The starting design was a nanobody of 119 residues, modeled against a bacterial nucleotidyltransferase domain-containing protein. It met the target with CDR2, CDR3, a little of CDR1 and several framework side chains.

Target sequence: MGDDVVIVRKDAAHTLDELARLAAPSLEQAGALRAVAFGSWARGEADGYSDLDLAVVLPTDLPMLERGSLLRNLVESLPVAVDLLVYTPEEFDRGMQRGYGVFEALVREGVTIYQRRSD

Starting nanobody: QLQLVESGGGLVQPGGSLRLSCEASGFTIGRHLMYWYRQAPGKQRELVAFILKRGITDYADSVKGRFTISRDNAKNTVYLQMNSLRPEDTAIYYCVTERLKRGELEIYWGKGTPVTVSS

Residues are numbered sequentially along each chain, without an antibody numbering scheme. The nanobody's Y35, Y37, V96, I107 and W109 clustered around L65, a helical residue of the target, while CDR3 extended to target R72, V75 and E76. In CDR2, F50, L52 and I56 covered a hydrophobic patch made of target F38, L85 and V102, and K53 paired with target D51. All structures and effects on binding described here were computed, and none has been tested in an experiment.

The Y35I mutant, altered in CDR1, ranked far lower than the starting design. The tyrosine had rested against target L65, and with isoleucine the nanobody could not be placed reliably. A shorter, β-branched side chain may be unable to fill the space of the ring.

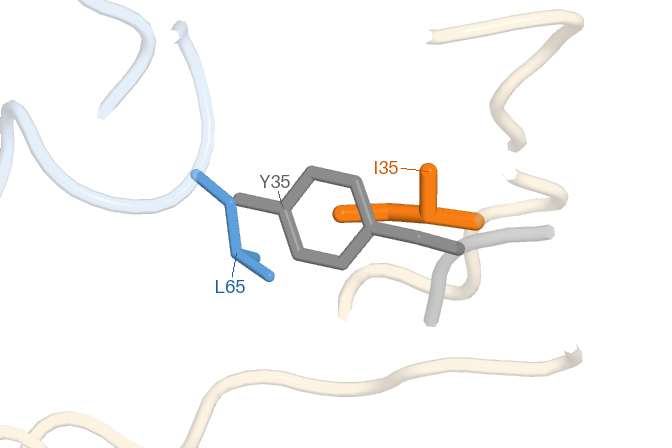
Y35I beside target L65, with the old side chain in gray, the new one in orange and the target in blue. In every panel, a dashed line is a polar contact in that particular model; the description keeps to bonds found in a majority of the models.

V96K, in CDR3, also ranked far lower. Valine had been part of the cluster around target L65, and the mutant gave no dependable model of the complex. Burying a long, charged side chain against leucine was probably costly.

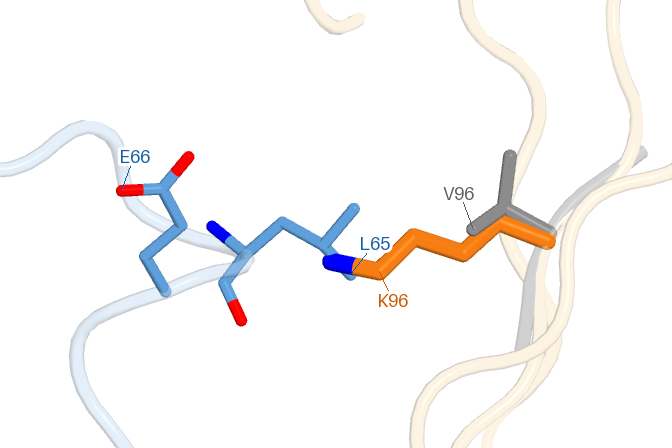
V96K, overlaid on the earlier design's pose, with target L65 and E66.

In CDR2, K53N lowered the ranking. Lysine had formed a salt bridge with target D51 and lain against target D83, to which its backbone also hydrogen-bonded. The mutant's placement was uncertain, but a short, neutral asparagine could not have kept the salt bridge.

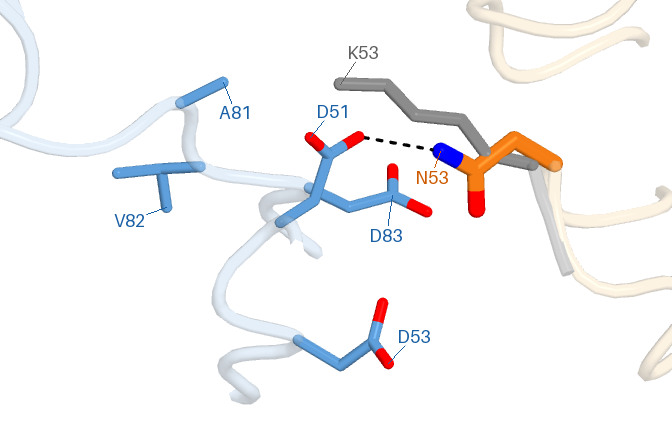
K53N near target D51, D53 and D83.

Histidine at the same position, K53H, ranked far below the starting design. Its contacts were likewise unresolved. Histidine is mostly uncharged at neutral pH, so it plausibly served the target's aspartates poorly.

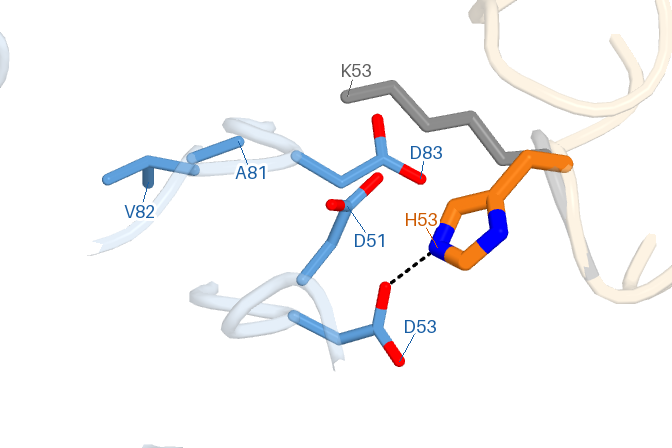
K53H near target D51, D53 and D83.

The CDR3 mutation I107Y sent the ranking far lower. Isoleucine had fitted against target L65 and E66, whereas no trustworthy arrangement emerged for tyrosine. The larger ring may have crowded the other side chains gathered there.

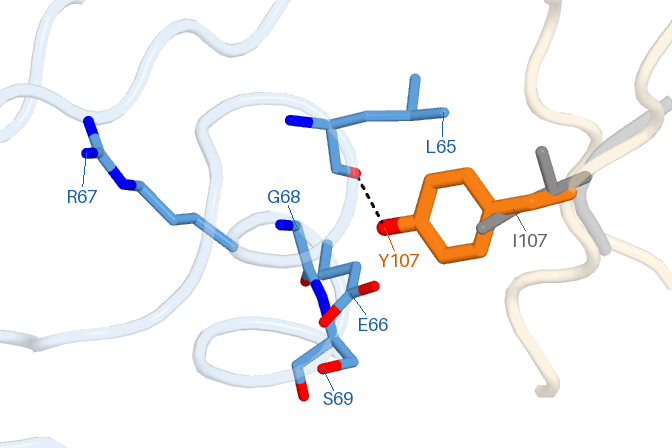
I107Y alongside target residues L65 through S69.

With F50L in CDR2, the design ranked lower. Phenylalanine had contacted target L85 and V102, and the mutant's position was left in doubt. Since leucine is also hydrophobic, the result suggested that the size or flat face of the ring mattered.

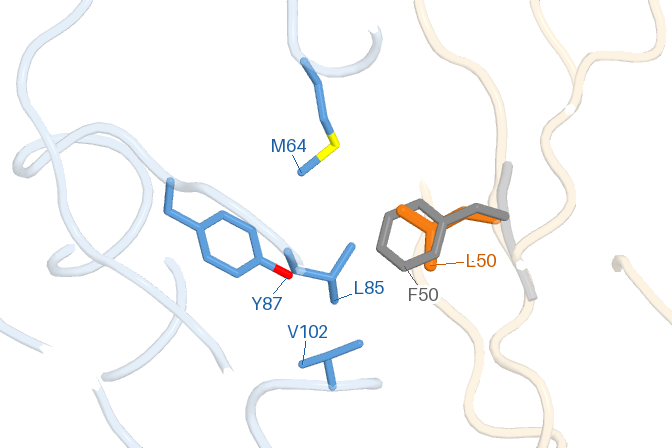
F50L with target M64, L85, Y87 and V102.

D58L, further along CDR2, ranked far lower. Aspartate had only grazed target Y100, G101, V102 and F103, and leucine yielded no reliable complex, so the contacts did not explain the size of the drop.

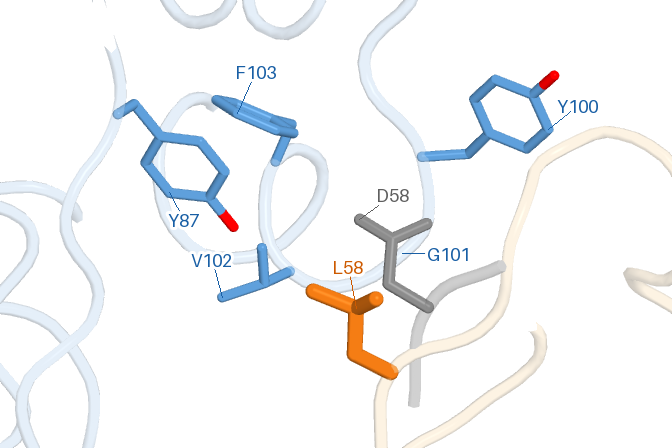
D58L facing target Y87 and residues Y100 through F103.

The L52R mutant fell far below the starting design in rank. This CDR2 leucine had lain on target F38 and L85. No convincing fit was found for arginine, whose charge would be expected to suit that nonpolar surface badly.

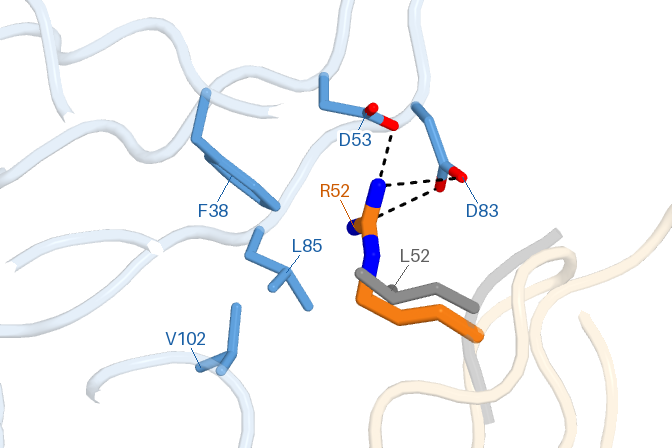
L52R among target F38, D83, L85 and V102.

D58Q ranked higher than the starting design. Where aspartate had made only glancing contact, glutamine hydrogen-bonded to the backbone of target V102 and pressed against target F103. Its extra methylene probably supplied the reach, and its amide can donate a hydrogen bond, which neither charged aspartate nor leucine can do through its side chain. This mutant became the working design, the basis for further mutations and comparisons.

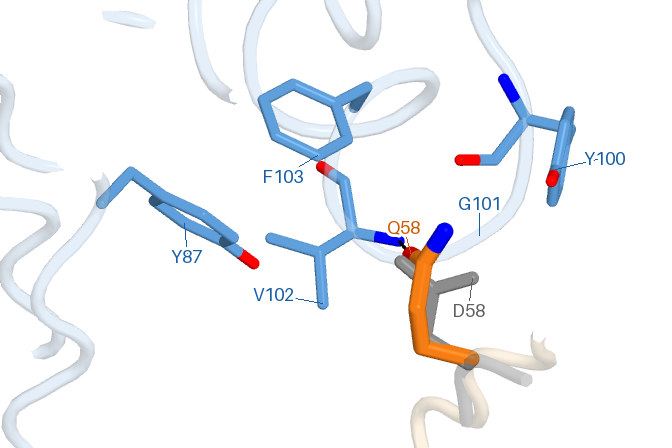
D58Q with target Y100, G101, V102 and F103.

Shortening a CDR3 side chain through L105V gave a lower ranking than the working design. Leucine had touched target E66 and S69, while valine touched G68 and S69, and the nanobody's L100 lost its contact with target R72. The smaller, β-branched residue may have shifted how the loop lay along the helix.

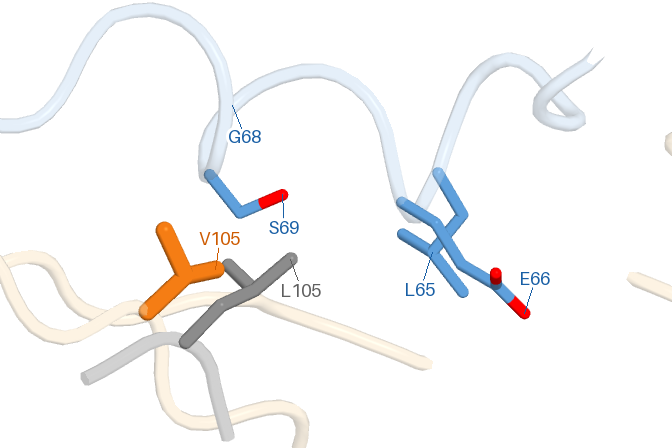
L105V against target E66, G68 and S69.

Y35N ranked far lower. The ring that had met target L65 was gone, and the complex could not be modeled with confidence. Both a nonpolar and a polar replacement had now fared badly, which pointed to a need for tyrosine's size and shape.

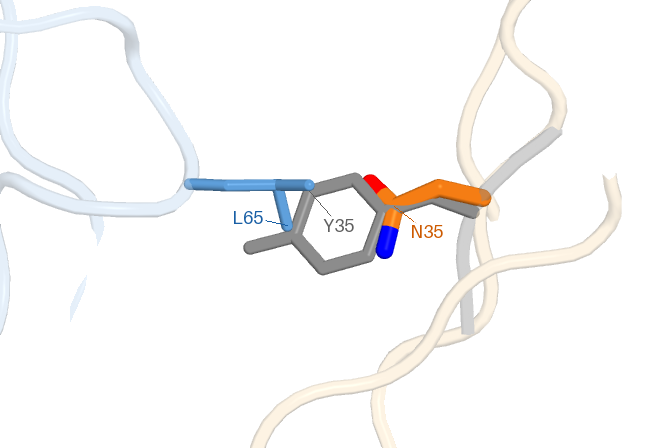
Y35N beside target L65.

A far lower ranking also followed L52E. The mutant had no well-defined placement to compare with leucine's seat on target F38 and L85. Because either charge was unfavorable here, loss of hydrophobic packing was the likeliest common cause.

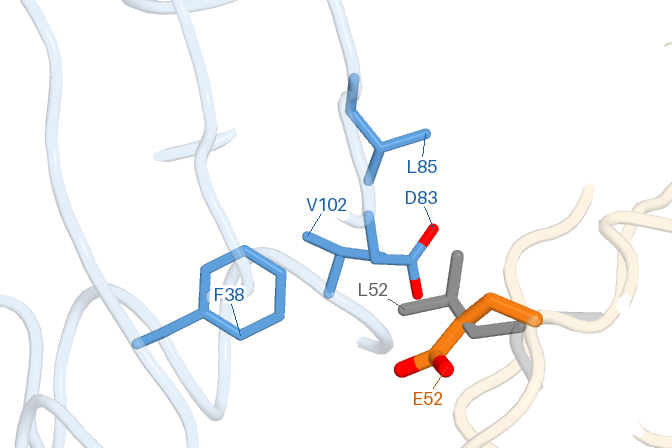
L52E, overlaid on the earlier design's pose, with target F38, D83, L85 and V102.

The nanobody's L100F mutation, in CDR3, raised the ranking. Phenylalanine kept leucine's contacts with target R72 and V75 and also reached target G68. Glycine leaves an open spot on a helix surface, which a broad ring may cover well. Nearby, nanobody E104 gained a salt bridge with target R72, while the backbone of nanobody G103 lost its hydrogen bond to target E76, so the benefit may have involved the wider loop. The working design now carried D58Q and L100F.

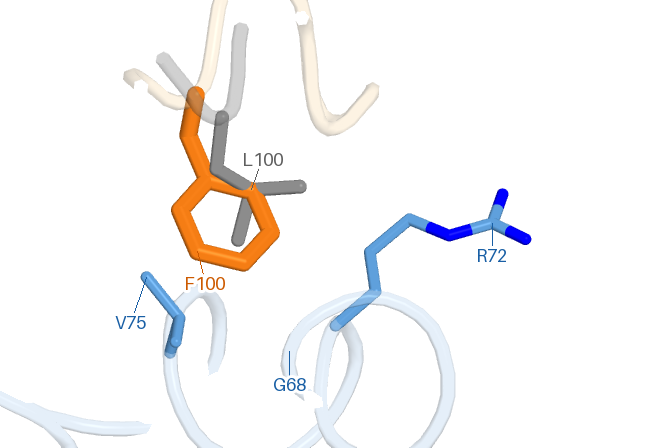
L100F against target G68, R72 and V75.

R54Q, in CDR2, ranked higher than that design. Arginine had merely brushed target S40 and D53, whereas glutamine formed a hydrogen bond with D53. In the starting model the arginine had also been close to target R43, so removing its charge may have eased some repulsion. R54Q joined the other two mutations in the working design.

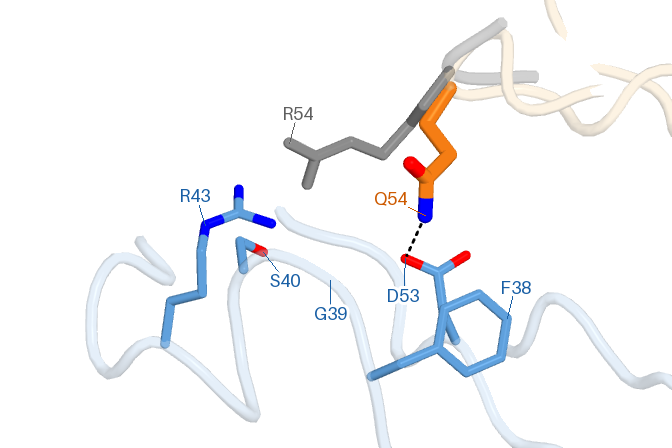
R54Q near target S40, R43 and D53.

L105F left the ranking about where it was. Leucine had contacted target E66, G68 and S69, and phenylalanine instead contacted G68 and V75. Nanobody F100 exchanged target G68 for E76, while nanobody Q58 and I107 lost their packing against target F103 and E66, respectively. The gains and losses apparently balanced, suggesting that this position accepted a larger residue more readily than valine. The working design kept leucine.

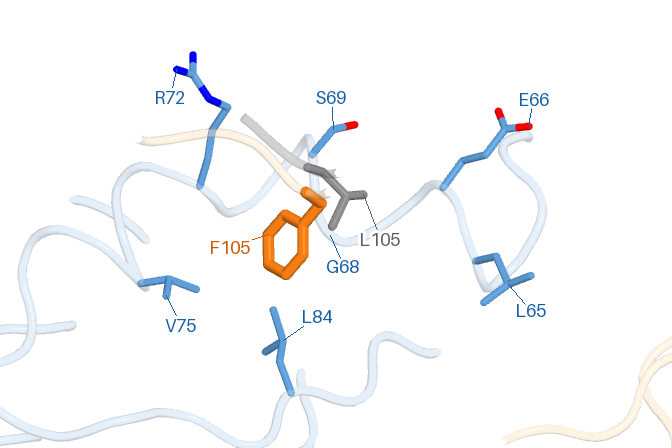
L105F with target E66, G68, S69, R72 and V75.

The CDR1 mutant L33D ranked about level with the working design. Leucine had only skimmed target L84 and L85, so there was probably little packing to lose. Aspartate sat near the like-charged target D83 without an evident penalty. The mutation was not carried forward.

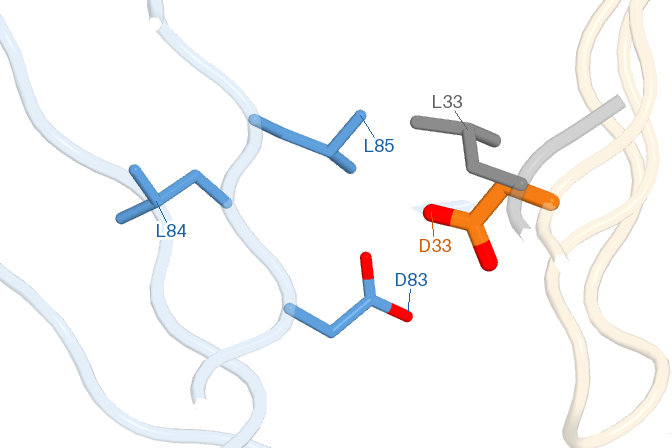
L33D near target D83, L84 and L85.

K53R made little difference to the ranking. Arginine reproduced lysine's packing against target D51 and D83 and its salt bridge with D51, although nanobody Q58 lost contact with target F103. Set beside the asparagine and histidine mutants, this suggested that a long, positively charged side chain was what counted. Lysine was retained.

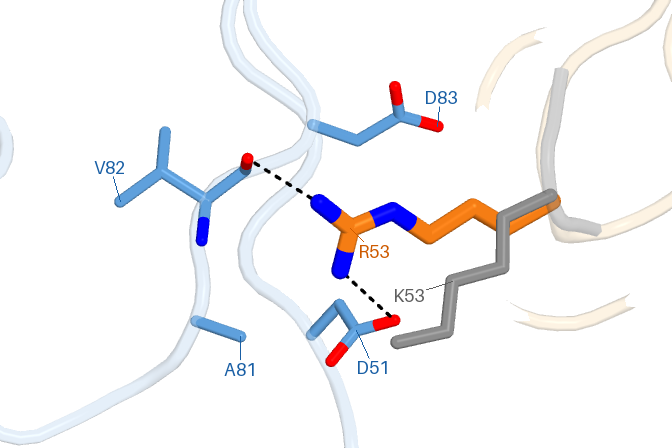
K53R with target D51 and D83.

The Q58S mutant ranked lower. Glutamine had hydrogen-bonded to the backbone of target V102 and rested on V102 and F103, but serine scarcely reached V102. A hydrogen bond from nanobody D61 to target Y100 also disappeared. Although polar, serine seemed too short for the site.

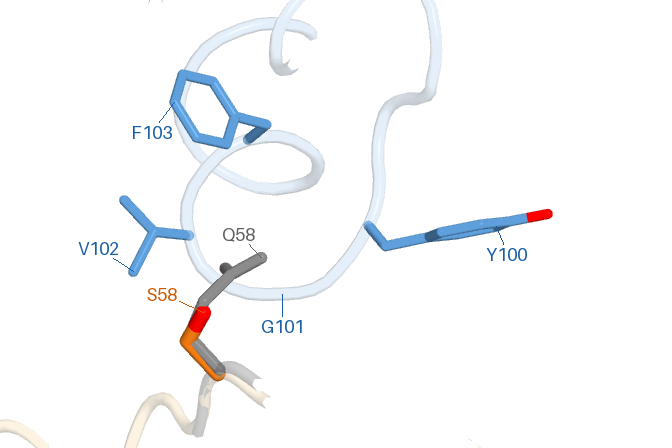
Q58S facing target Y100, G101, V102 and F103.

Q58Y ranked far lower than the working design. Tyrosine made no consistent contact with the target in place of glutamine's hydrogen bond and packing. The neighboring nanobody residue T57 gained a backbone-to-backbone hydrogen bond with target V102, while nanobody L105 lost contact with target E66. The ring was perhaps too bulky and rigid to sit where glutamine had.

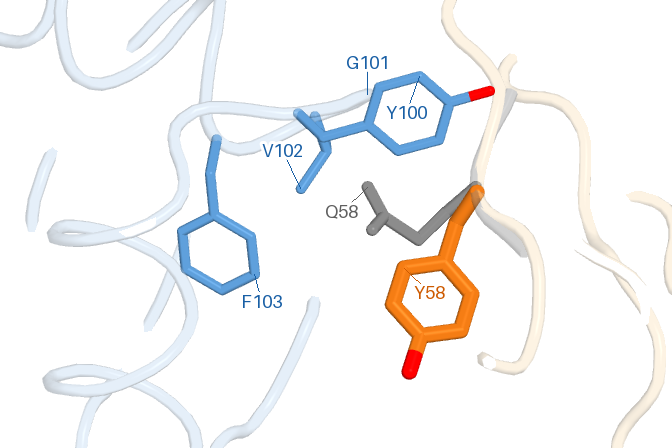
Q58Y facing target Y100, G101, V102 and F103.

The best design overall combined R54Q, D58Q and L100F. It ranked far higher than the starting nanobody, and its interface was predicted with confidence.

Final nanobody: QLQLVESGGGLVQPGGSLRLSCEASGFTIGRHLMYWYRQAPGKQRELVAFILKQGITQYADSVKGRFTISRDNAKNTVYLQMNSLRPEDTAIYYCVTERFKRGELEIYWGKGTPVTVSS

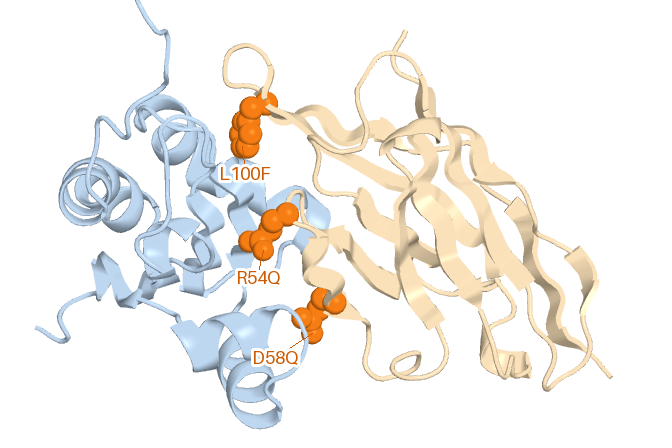
The whole final complex, with the target in pale blue, the nanobody in pale orange and the side chains changed by R54Q, D58Q and L100F as orange spheres.

Against this target, the predictions favored a binder that closely fitted two hydrophobic sites. Target L65 was surrounded by the nanobody's Y35, Y37, V96, I107 and W109, with tyrosine preferred at 35 and the original aliphatic residues at 96 and 107. The patch of target F38, L85 and V102 was covered by an aromatic ring at nanobody position 50 and leucine at 52, accompanied by I56. Along the target helix from G68 to V75, the models favored phenylalanine at nanobody position 100 and accepted leucine or phenylalanine at 105.

Around those sites, the predictions favored polar side chains long enough to reach a partner: lysine or arginine at 53 for target D51, glutamine at 54 for target D53, and glutamine at 58 for the backbone of target V102. They disfavored charge at nanobody position 52, lysine at 96, loss of the positive charge at 53, smaller residues at 35, 50 and 105, tyrosine at 107, and every alternative to glutamine tried at 58.